Varying a minibinder against a bacterial HEPN domain-containing protein

The target, a bacterial HEPN domain-containing protein or one domain of it: MTLPGVQQHASLAAGRWFELSLAEQLGNIGSEYERAWRWKRQGRQDYFEKAFARMLELLDLTLADRRWHNHRLKELTRLREQTCQEFNNEQRPGLSKYFLYFGILARSRA

The starting binder, 71 residues long: SDAEFVYREVRAFIIKEGNEDLAKELEEAYAKAAGLSDDKKRVEILKVIPDNDKILWYFMILNREYIAKNQ

Co-folded model of the target and the binder:
Amino acid sequence: MTLPGVQQHASLAAGRWFELSLAEQLGNIGSEYERAWRWKRQGRQDYFEKAFARMLELLDLTLADRRWHNHRLKELTRLREQTCQEFNNEQRPGLSKYFLYFGILARSRA
Amino acid sequence: SDAEFVYREVRAFIIKEGNEDLAKELEEAYAKAAGLSDDKKRVEILKVIPDNDKILWYFMILNREYIAKNQ
């Protein structure tokens, strides 16, 4: 269940997710990525687990998007792996700028 | 700097793909970004990238590999 009211607009049905550009998808994933790291640093394990699960849900929707089932799929798969590795191995949030740039790109092209 | 590295790599890739007009556009945009912070310079590079799958994908790879390695 997404957060009441506000999260319902950001918690797109699978069909609407597939209408977003790759930059838009990666920007939304980046928002959950930043929230997951914020909760983890604060020691809020329950909030971290929820943000992390939502981030992975969005990543998996992007991987299911047939528009990317070409030479780009390998990179997106590696992105998912590296994202998980950062949290599992308690590394630093190395992908913050990566996601931010695609969020910026999505806004500039809209 | 990170911005200079990304600029050189993306420009070289564009030239290799034979798109000299885009390479010139990128060069002009990067020159106009002189004096901006490293982060803002990289944003100006990103804004030049068209909806061309190859160039965008290469940019994604550069940022994932280079940025993560230097943290």

The site is mostly helical. The binder's third helix lies against target Lys97, Tyr101, Ile104, Leu105 and Arg109. Its fourth helix meets the target's aromatic Tyr98 and Phe102 and a largely polar stretch including His71, Arg72, Glu75 and Gln82.

All structures and binding changes here come from a computer model's assessment of each interface, and none is measured. Each step mutates the running best, initially the starting binder.

What happens with D53A and F59L? Binder Asp53 hydrogen-bonds to target His71 and forms a salt bridge with Arg72, while binder Phe59 has no steady partner. Predicted affinity decreases sharply, and the variant cannot be placed reliably. Losing the aspartate's polar contacts is a plausible cause, though the two mutations are not separated.

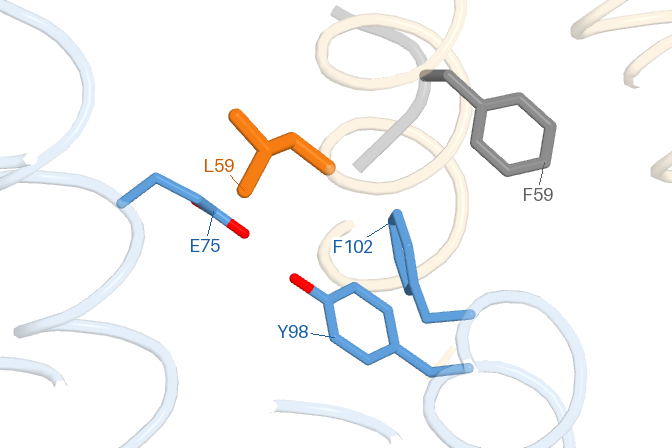
F59L laid onto the earlier pose, with the old side chain gray, the new one orange, and target Glu75, Tyr98 and Phe102 blue. Only one of the repeated predictions is pictured each time, with dashes for its possible hydrogen bonds; the text goes by what most predictions agree on, which may be fewer bonds.

How does Q71L fare? Gln71, the binder's last residue, only grazes target Arg92 and Gly94. Predicted affinity decreases and the pose becomes uncertain, which such light contacts do not explain.

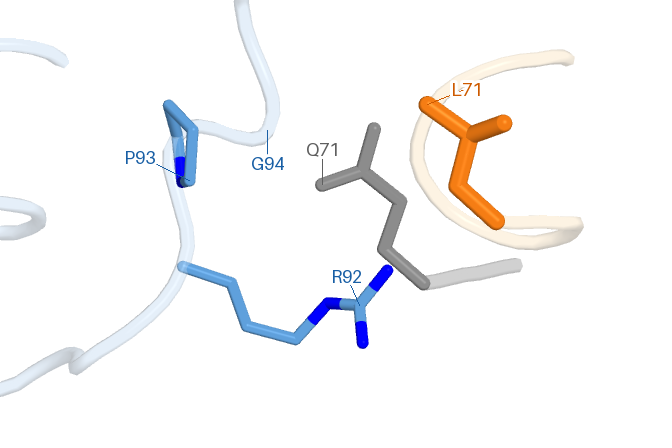
Q71L near target Arg92, Pro93 and Gly94.

What does L46D do? Leu46, in the binder's third helix, rests against target Tyr101 and Leu105. There is a large decrease in predicted affinity, with no dependable pose. A charged carboxylate is probably costly to bury against these hydrophobic side chains.

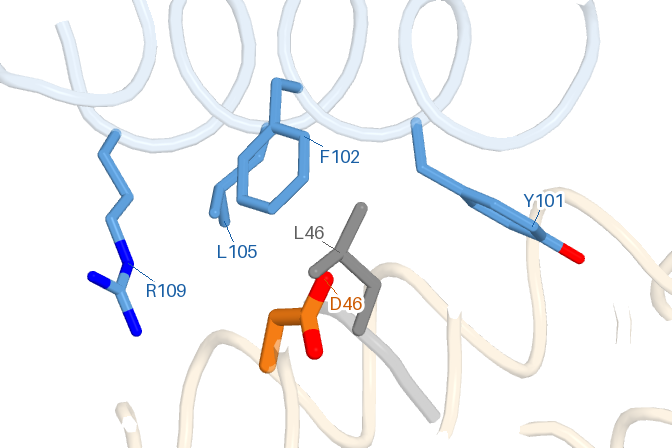
L46D with target Tyr101, Phe102, Leu105 and Arg109.

What about D39P with A68E? Binder Asp39 forms a salt bridge with target Lys97 and a hydrogen bond with Tyr101, while Ala68, in the binder's tail, brushes target Gln82 and Gly94. Predicted affinity decreases steeply, leaving the new contacts unclear. Proline cannot replace the aspartate's polar interactions, but the added glutamate may also contribute.

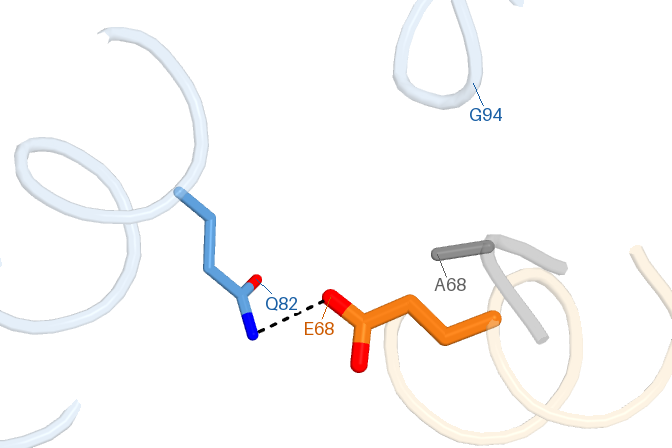
A68E beside target Gln82 and Gly94.

How do P50E and W57M work together? Binder Pro50 makes a backbone hydrogen bond with target Arg109, and binder Trp57 lies against target Arg72 and Glu75. The pair decreases predicted affinity. Without a trustworthy pose, the loss cannot be traced to either mutation.

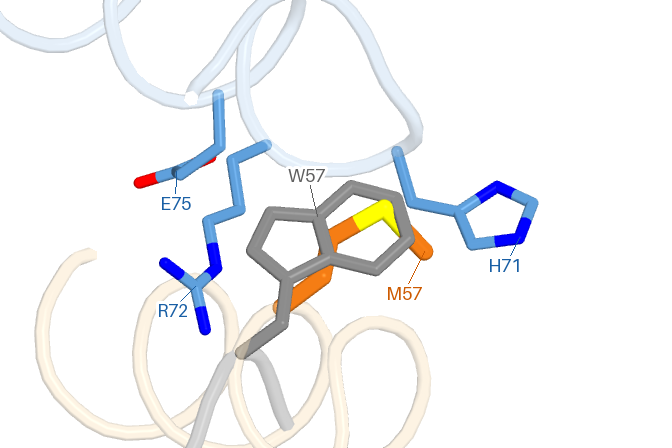
W57M facing target His71, Arg72 and Glu75.

And W57V by itself? It replaces the same fourth-helix tryptophan that covers target Arg72 and Glu75. Predicted affinity decreases greatly, and the binder's placement is doubtful. The starting design may depend on the broad ring for packing that valine cannot supply.

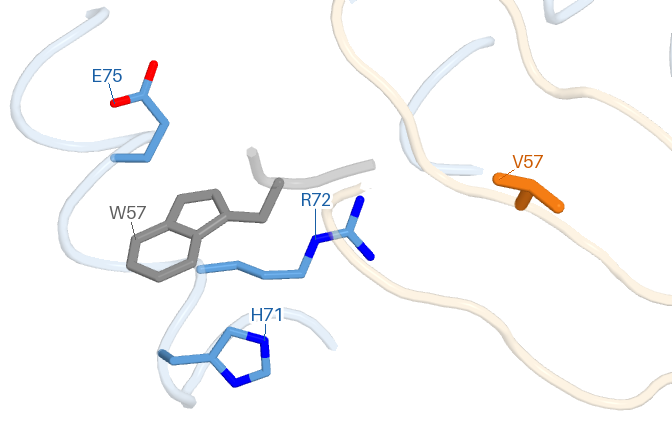
W57V laid onto the earlier pose, by target His71, Arg72 and Glu75.

What follows from D53N and F59Y? The first removes the charge that pairs with target Arg72, and the second adds a hydroxyl to a ring without a steady target contact. Predicted affinity decreases, and no clear arrangement emerges. Asparagine can still hydrogen-bond, perhaps explaining a milder loss than with alanine, though the accompanying mutations differ.

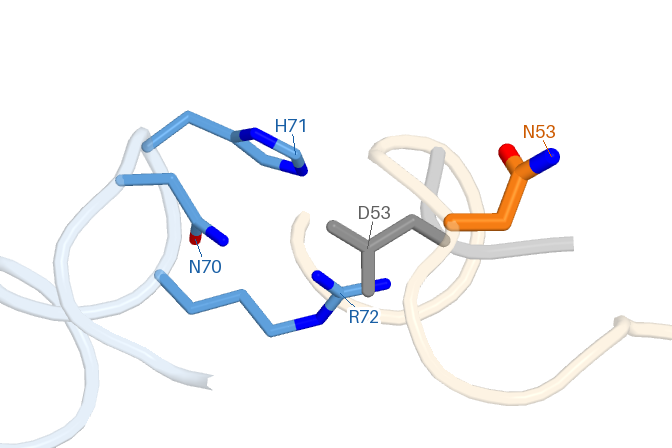
D53N near target Asn70, His71 and Arg72.

What is the effect of I49Q with R64Y? Binder Ile49 has a backbone hydrogen bond with target Arg109. Binder Arg64 pairs with target Glu75, hydrogen-bonds to Gln82 and lies along Arg78, Leu79 and Tyr98. A large decrease in predicted affinity results, with the pose unresolved. Tyrosine probably cannot match arginine's reach and charge, although I49Q may share the blame.

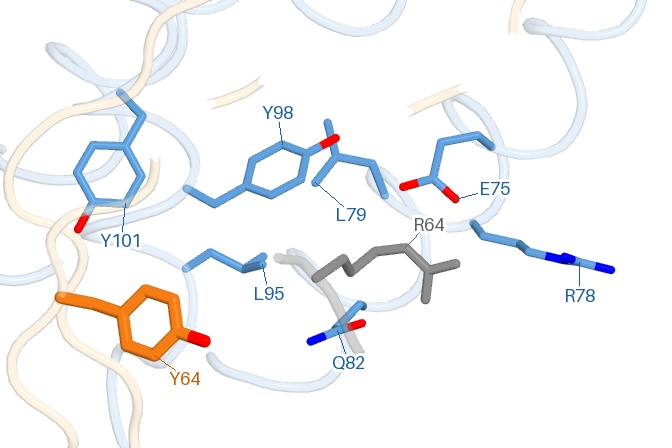
R64Y laid onto the earlier pose, among target Glu75, Arg78, Leu79, Gln82 and Tyr98.

How does the binder respond to F59I and M60W? Its Phe59 makes no consistent contact, but its Met60 nestles against target Tyr98 and Phe102. Predicted affinity decreases sharply, and the modelled complex is unreliable. Rigid tryptophan may crowd a space that suits flexible methionine, though its effect is not isolated.

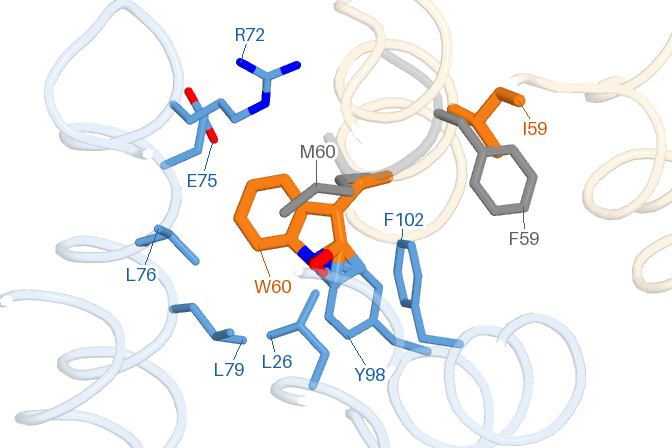
M60W and F59I with target Leu76, Leu79, Tyr98 and Phe102.

What comes of L46Y? It puts an aromatic ring where leucine meets target Tyr101 and Leu105. Predicted affinity decreases substantially, with no settled pose. Tyrosine may be too bulky or too polar at its tip for this spot.

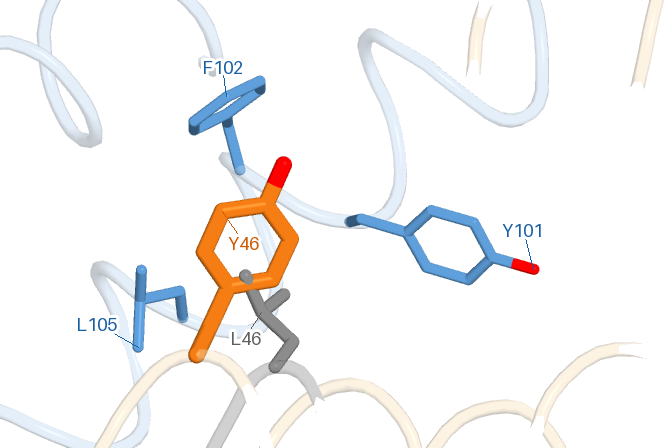
L46Y against target Tyr101, Phe102 and Leu105.

Does I49L change anything? Binder Ile49 engages target Arg109 only through a backbone hydrogen bond. Predicted affinity decreases, and confidence in the pose is lost. The contacts offer no explanation, since leucine could make the same bond.

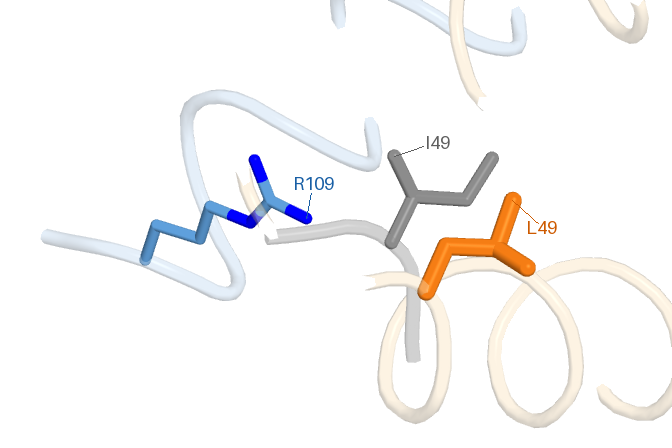
I49L near target Arg109.

What do L46E and K54H bring? Binder Leu46 touches target Tyr101 and Leu105, whereas binder Lys54 has no regular partner. Predicted affinity decreases steeply, and the new contacts cannot be read. As with L46D, charge on a hydrophobic patch is the likely problem, with K54H's share unknown.

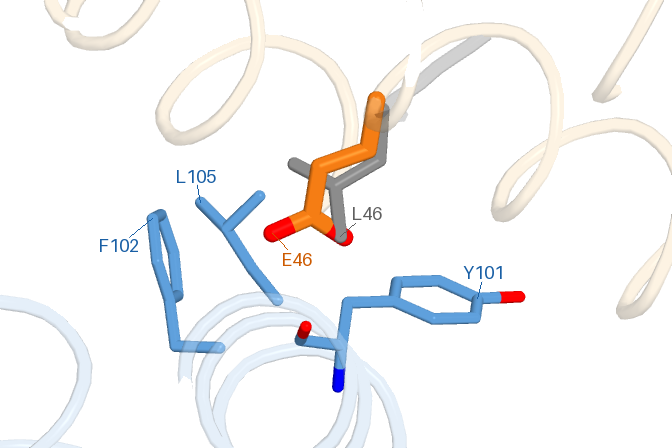
L46E laid onto the earlier pose, by target Tyr101, Phe102 and Leu105.

How do D53L and W57R fare? Binder Asp53 engages target His71 and Arg72, and binder Trp57 covers target Arg72 and Glu75. The decrease in predicted affinity is large, and the geometry uncertain. Removing a negative charge while adding a positive one near target Arg72 may be unfavorable.

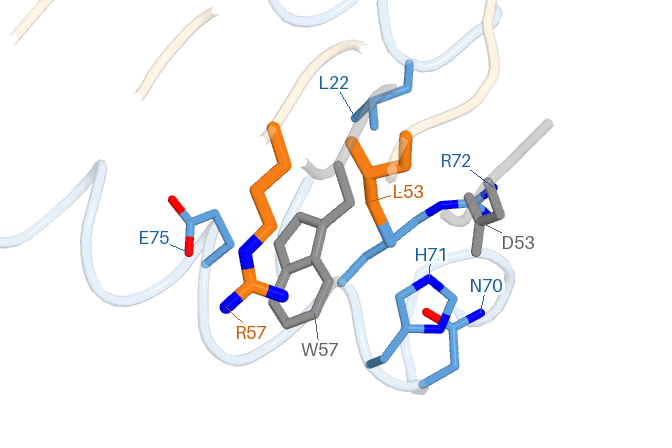
D53L and W57R near target His71, Arg72 and Glu75.

What if D53L comes with W57Y instead? The same contacts with target His71, Arg72 and Glu75 are involved. Predicted affinity again decreases greatly, without a credible pose. Keeping a ring at binder position 57 is not enough, which suggests that the shared loss of the aspartate matters.

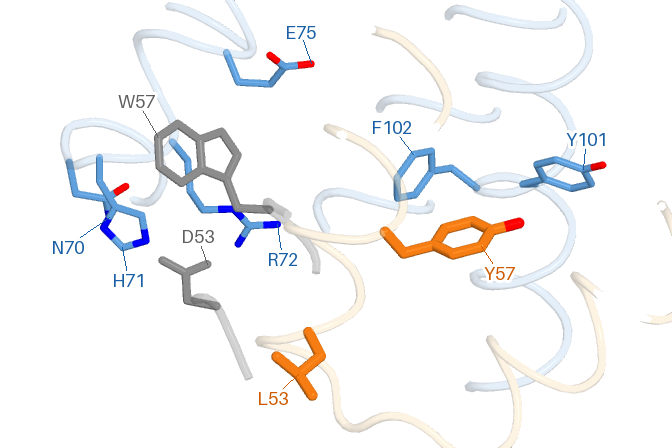
W57Y and D53L laid onto the earlier pose, by target His71, Arg72 and Glu75.

What happens with L46S? A small polar side chain replaces the leucine lying on target Tyr101 and Leu105. Predicted affinity decreases and the pose is unclear, so the starting design remains the running best. Serine presumably gives up packing without adding charge or bulk, which would fit a smaller loss than in the other variants here.

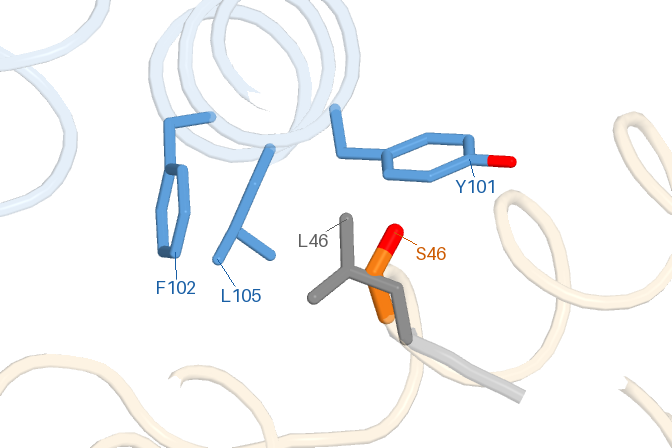
L46S facing target Tyr101, Phe102 and Leu105.

What does N63V do? Asn63, in the binder's fourth helix, only skims target Tyr98 and Tyr101. Predicted affinity increases greatly, and this variant becomes the running best. Val63 packs against both rings, probably because a compact nonpolar side chain suits them better than an amide. Elsewhere, binder Trp57 reaches target Phe102 and binder Arg64 reaches target Leu95, while binder Arg42 and Val43 stop packing against target Tyr101.

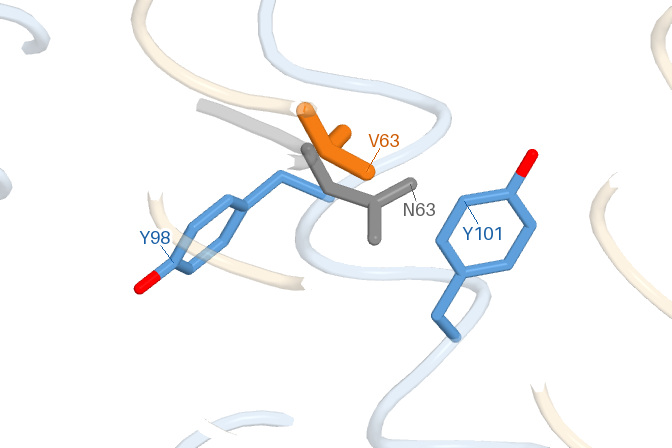
N63V beside target Tyr98 and Tyr101.

With N63V in place, how does R42V fare? Arg42, in the binder's third helix, hydrogen-bonds to target Tyr101. An increase in predicted affinity follows, and R42V is carried forward. Val42 rests on that tyrosine, as binder Asp39 and Val43 now do, and binder Asp2 gains a salt bridge with target Lys97, although some packing elsewhere is lost. Nonpolar cover for the ring seems worth more than the hydrogen bond, and removing a positive charge near target Lys97 may help.

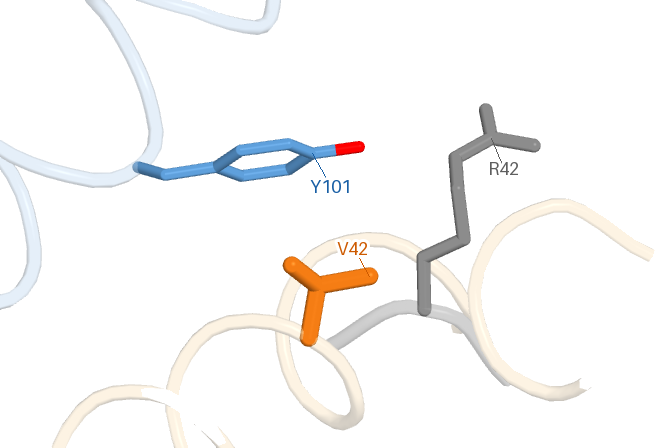
R42V next to target Tyr101.

What about adding D39L and V43S? Binder Asp39 pairs with target Lys97 and touches Leu100 and Tyr101, while binder Val43 sits against target Tyr101, Ile104 and Leu105. Predicted affinity decreases sharply, and neither mutation is kept. Leu39 contacts target Leu100, Tyr101 and Ile104 but has no salt bridge, and binder Ser43 scarcely reaches target Ile104. The lost charge pair, the lost packing or both could be responsible.

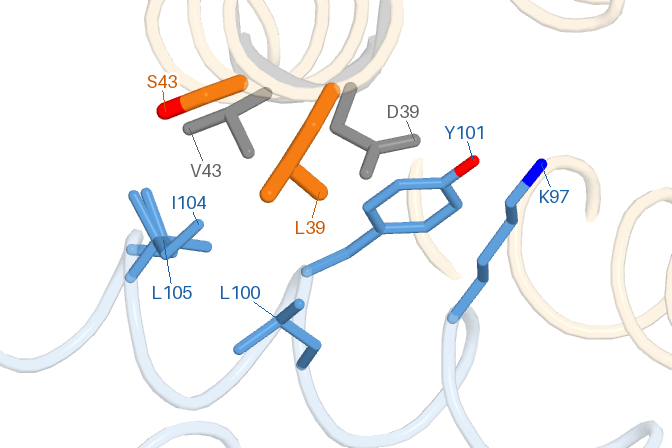
D39L and V43S with target Lys97, Leu100, Tyr101, Ile104 and Leu105.

How do P50E and W57V affect the running best? Here binder Pro50 has no steady contact, while binder Trp57 hydrogen-bonds to the backbone of target His71 and lies against His71 and Glu75. Predicted affinity increases, and both mutations are kept. Glu50 forms a salt bridge with target Arg109 and a backbone hydrogen bond with Arg72. Binder Val57 meets target His71 and Arg72, and binder Asp53 regains its salt bridge with the latter, though binder Asp2 loses its own with target Lys97. Both mutations appear in losing variants of the starting design, so their value probably depends on each other or on the valines at binder positions 42 and 63.

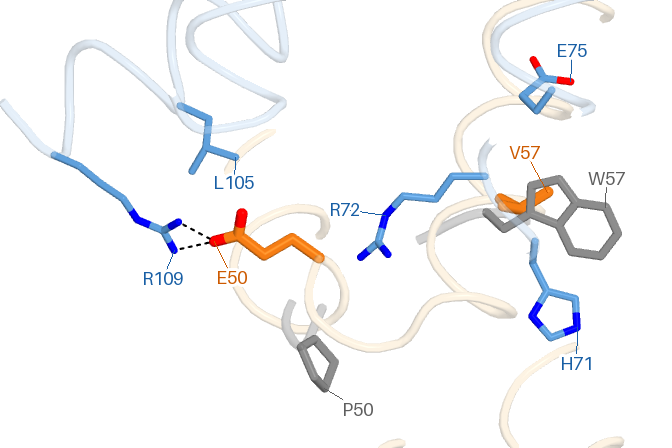
W57V and P50E with target His71, Arg72, Glu75, Leu105 and Arg109.

The overall best design carries R42V, P50E, W57V and N63V, with a confidently modelled interface and a predicted affinity far above that of the start: SDAEFVYREVRAFIIKEGNEDLAKELEEAYAKAAGLSDDKKVVEILKVIEDNDKILVYFMILVREYIAKNQ

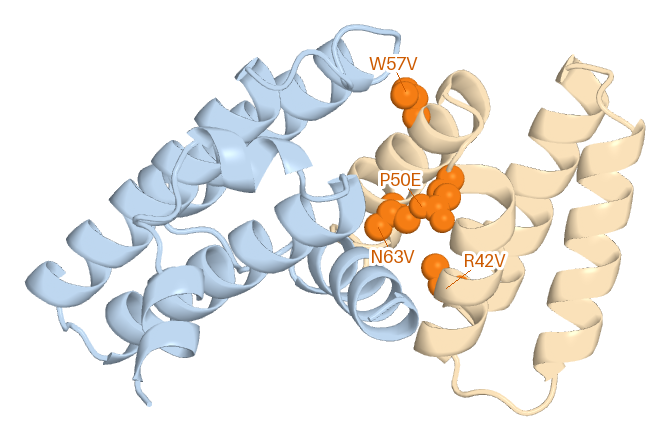
The final complex, with the target pale blue, the binder pale orange and side chains that differ from the start as orange spheres.

What does this target want from a binder? The predictions favor nonpolar side chains of modest size over target Tyr98, Tyr101, Phe102, Ile104 and Leu105, supplied by binder Val42, Val43, Leu46, Met60 and Val63. Single mutations give the clearest support for positions 42, 46 and 63.

Around that core, they favor complementary charges: binder Asp39, Glu50, Asp53 and Arg64 pair with target Lys97, Arg109, Arg72 and Glu75, respectively. This evidence is less direct, since each of these positions changes only alongside another.

The predictions disfavor acidic, small polar or bulky aromatic replacements for binder Leu46, and variants that replace the charged residues at 39, 53 or 64 or put tryptophan at 60. Position 57 depends on context: valine is disfavored alone in the starting binder, but favored together with Glu50 once Val42 and Val63 are present.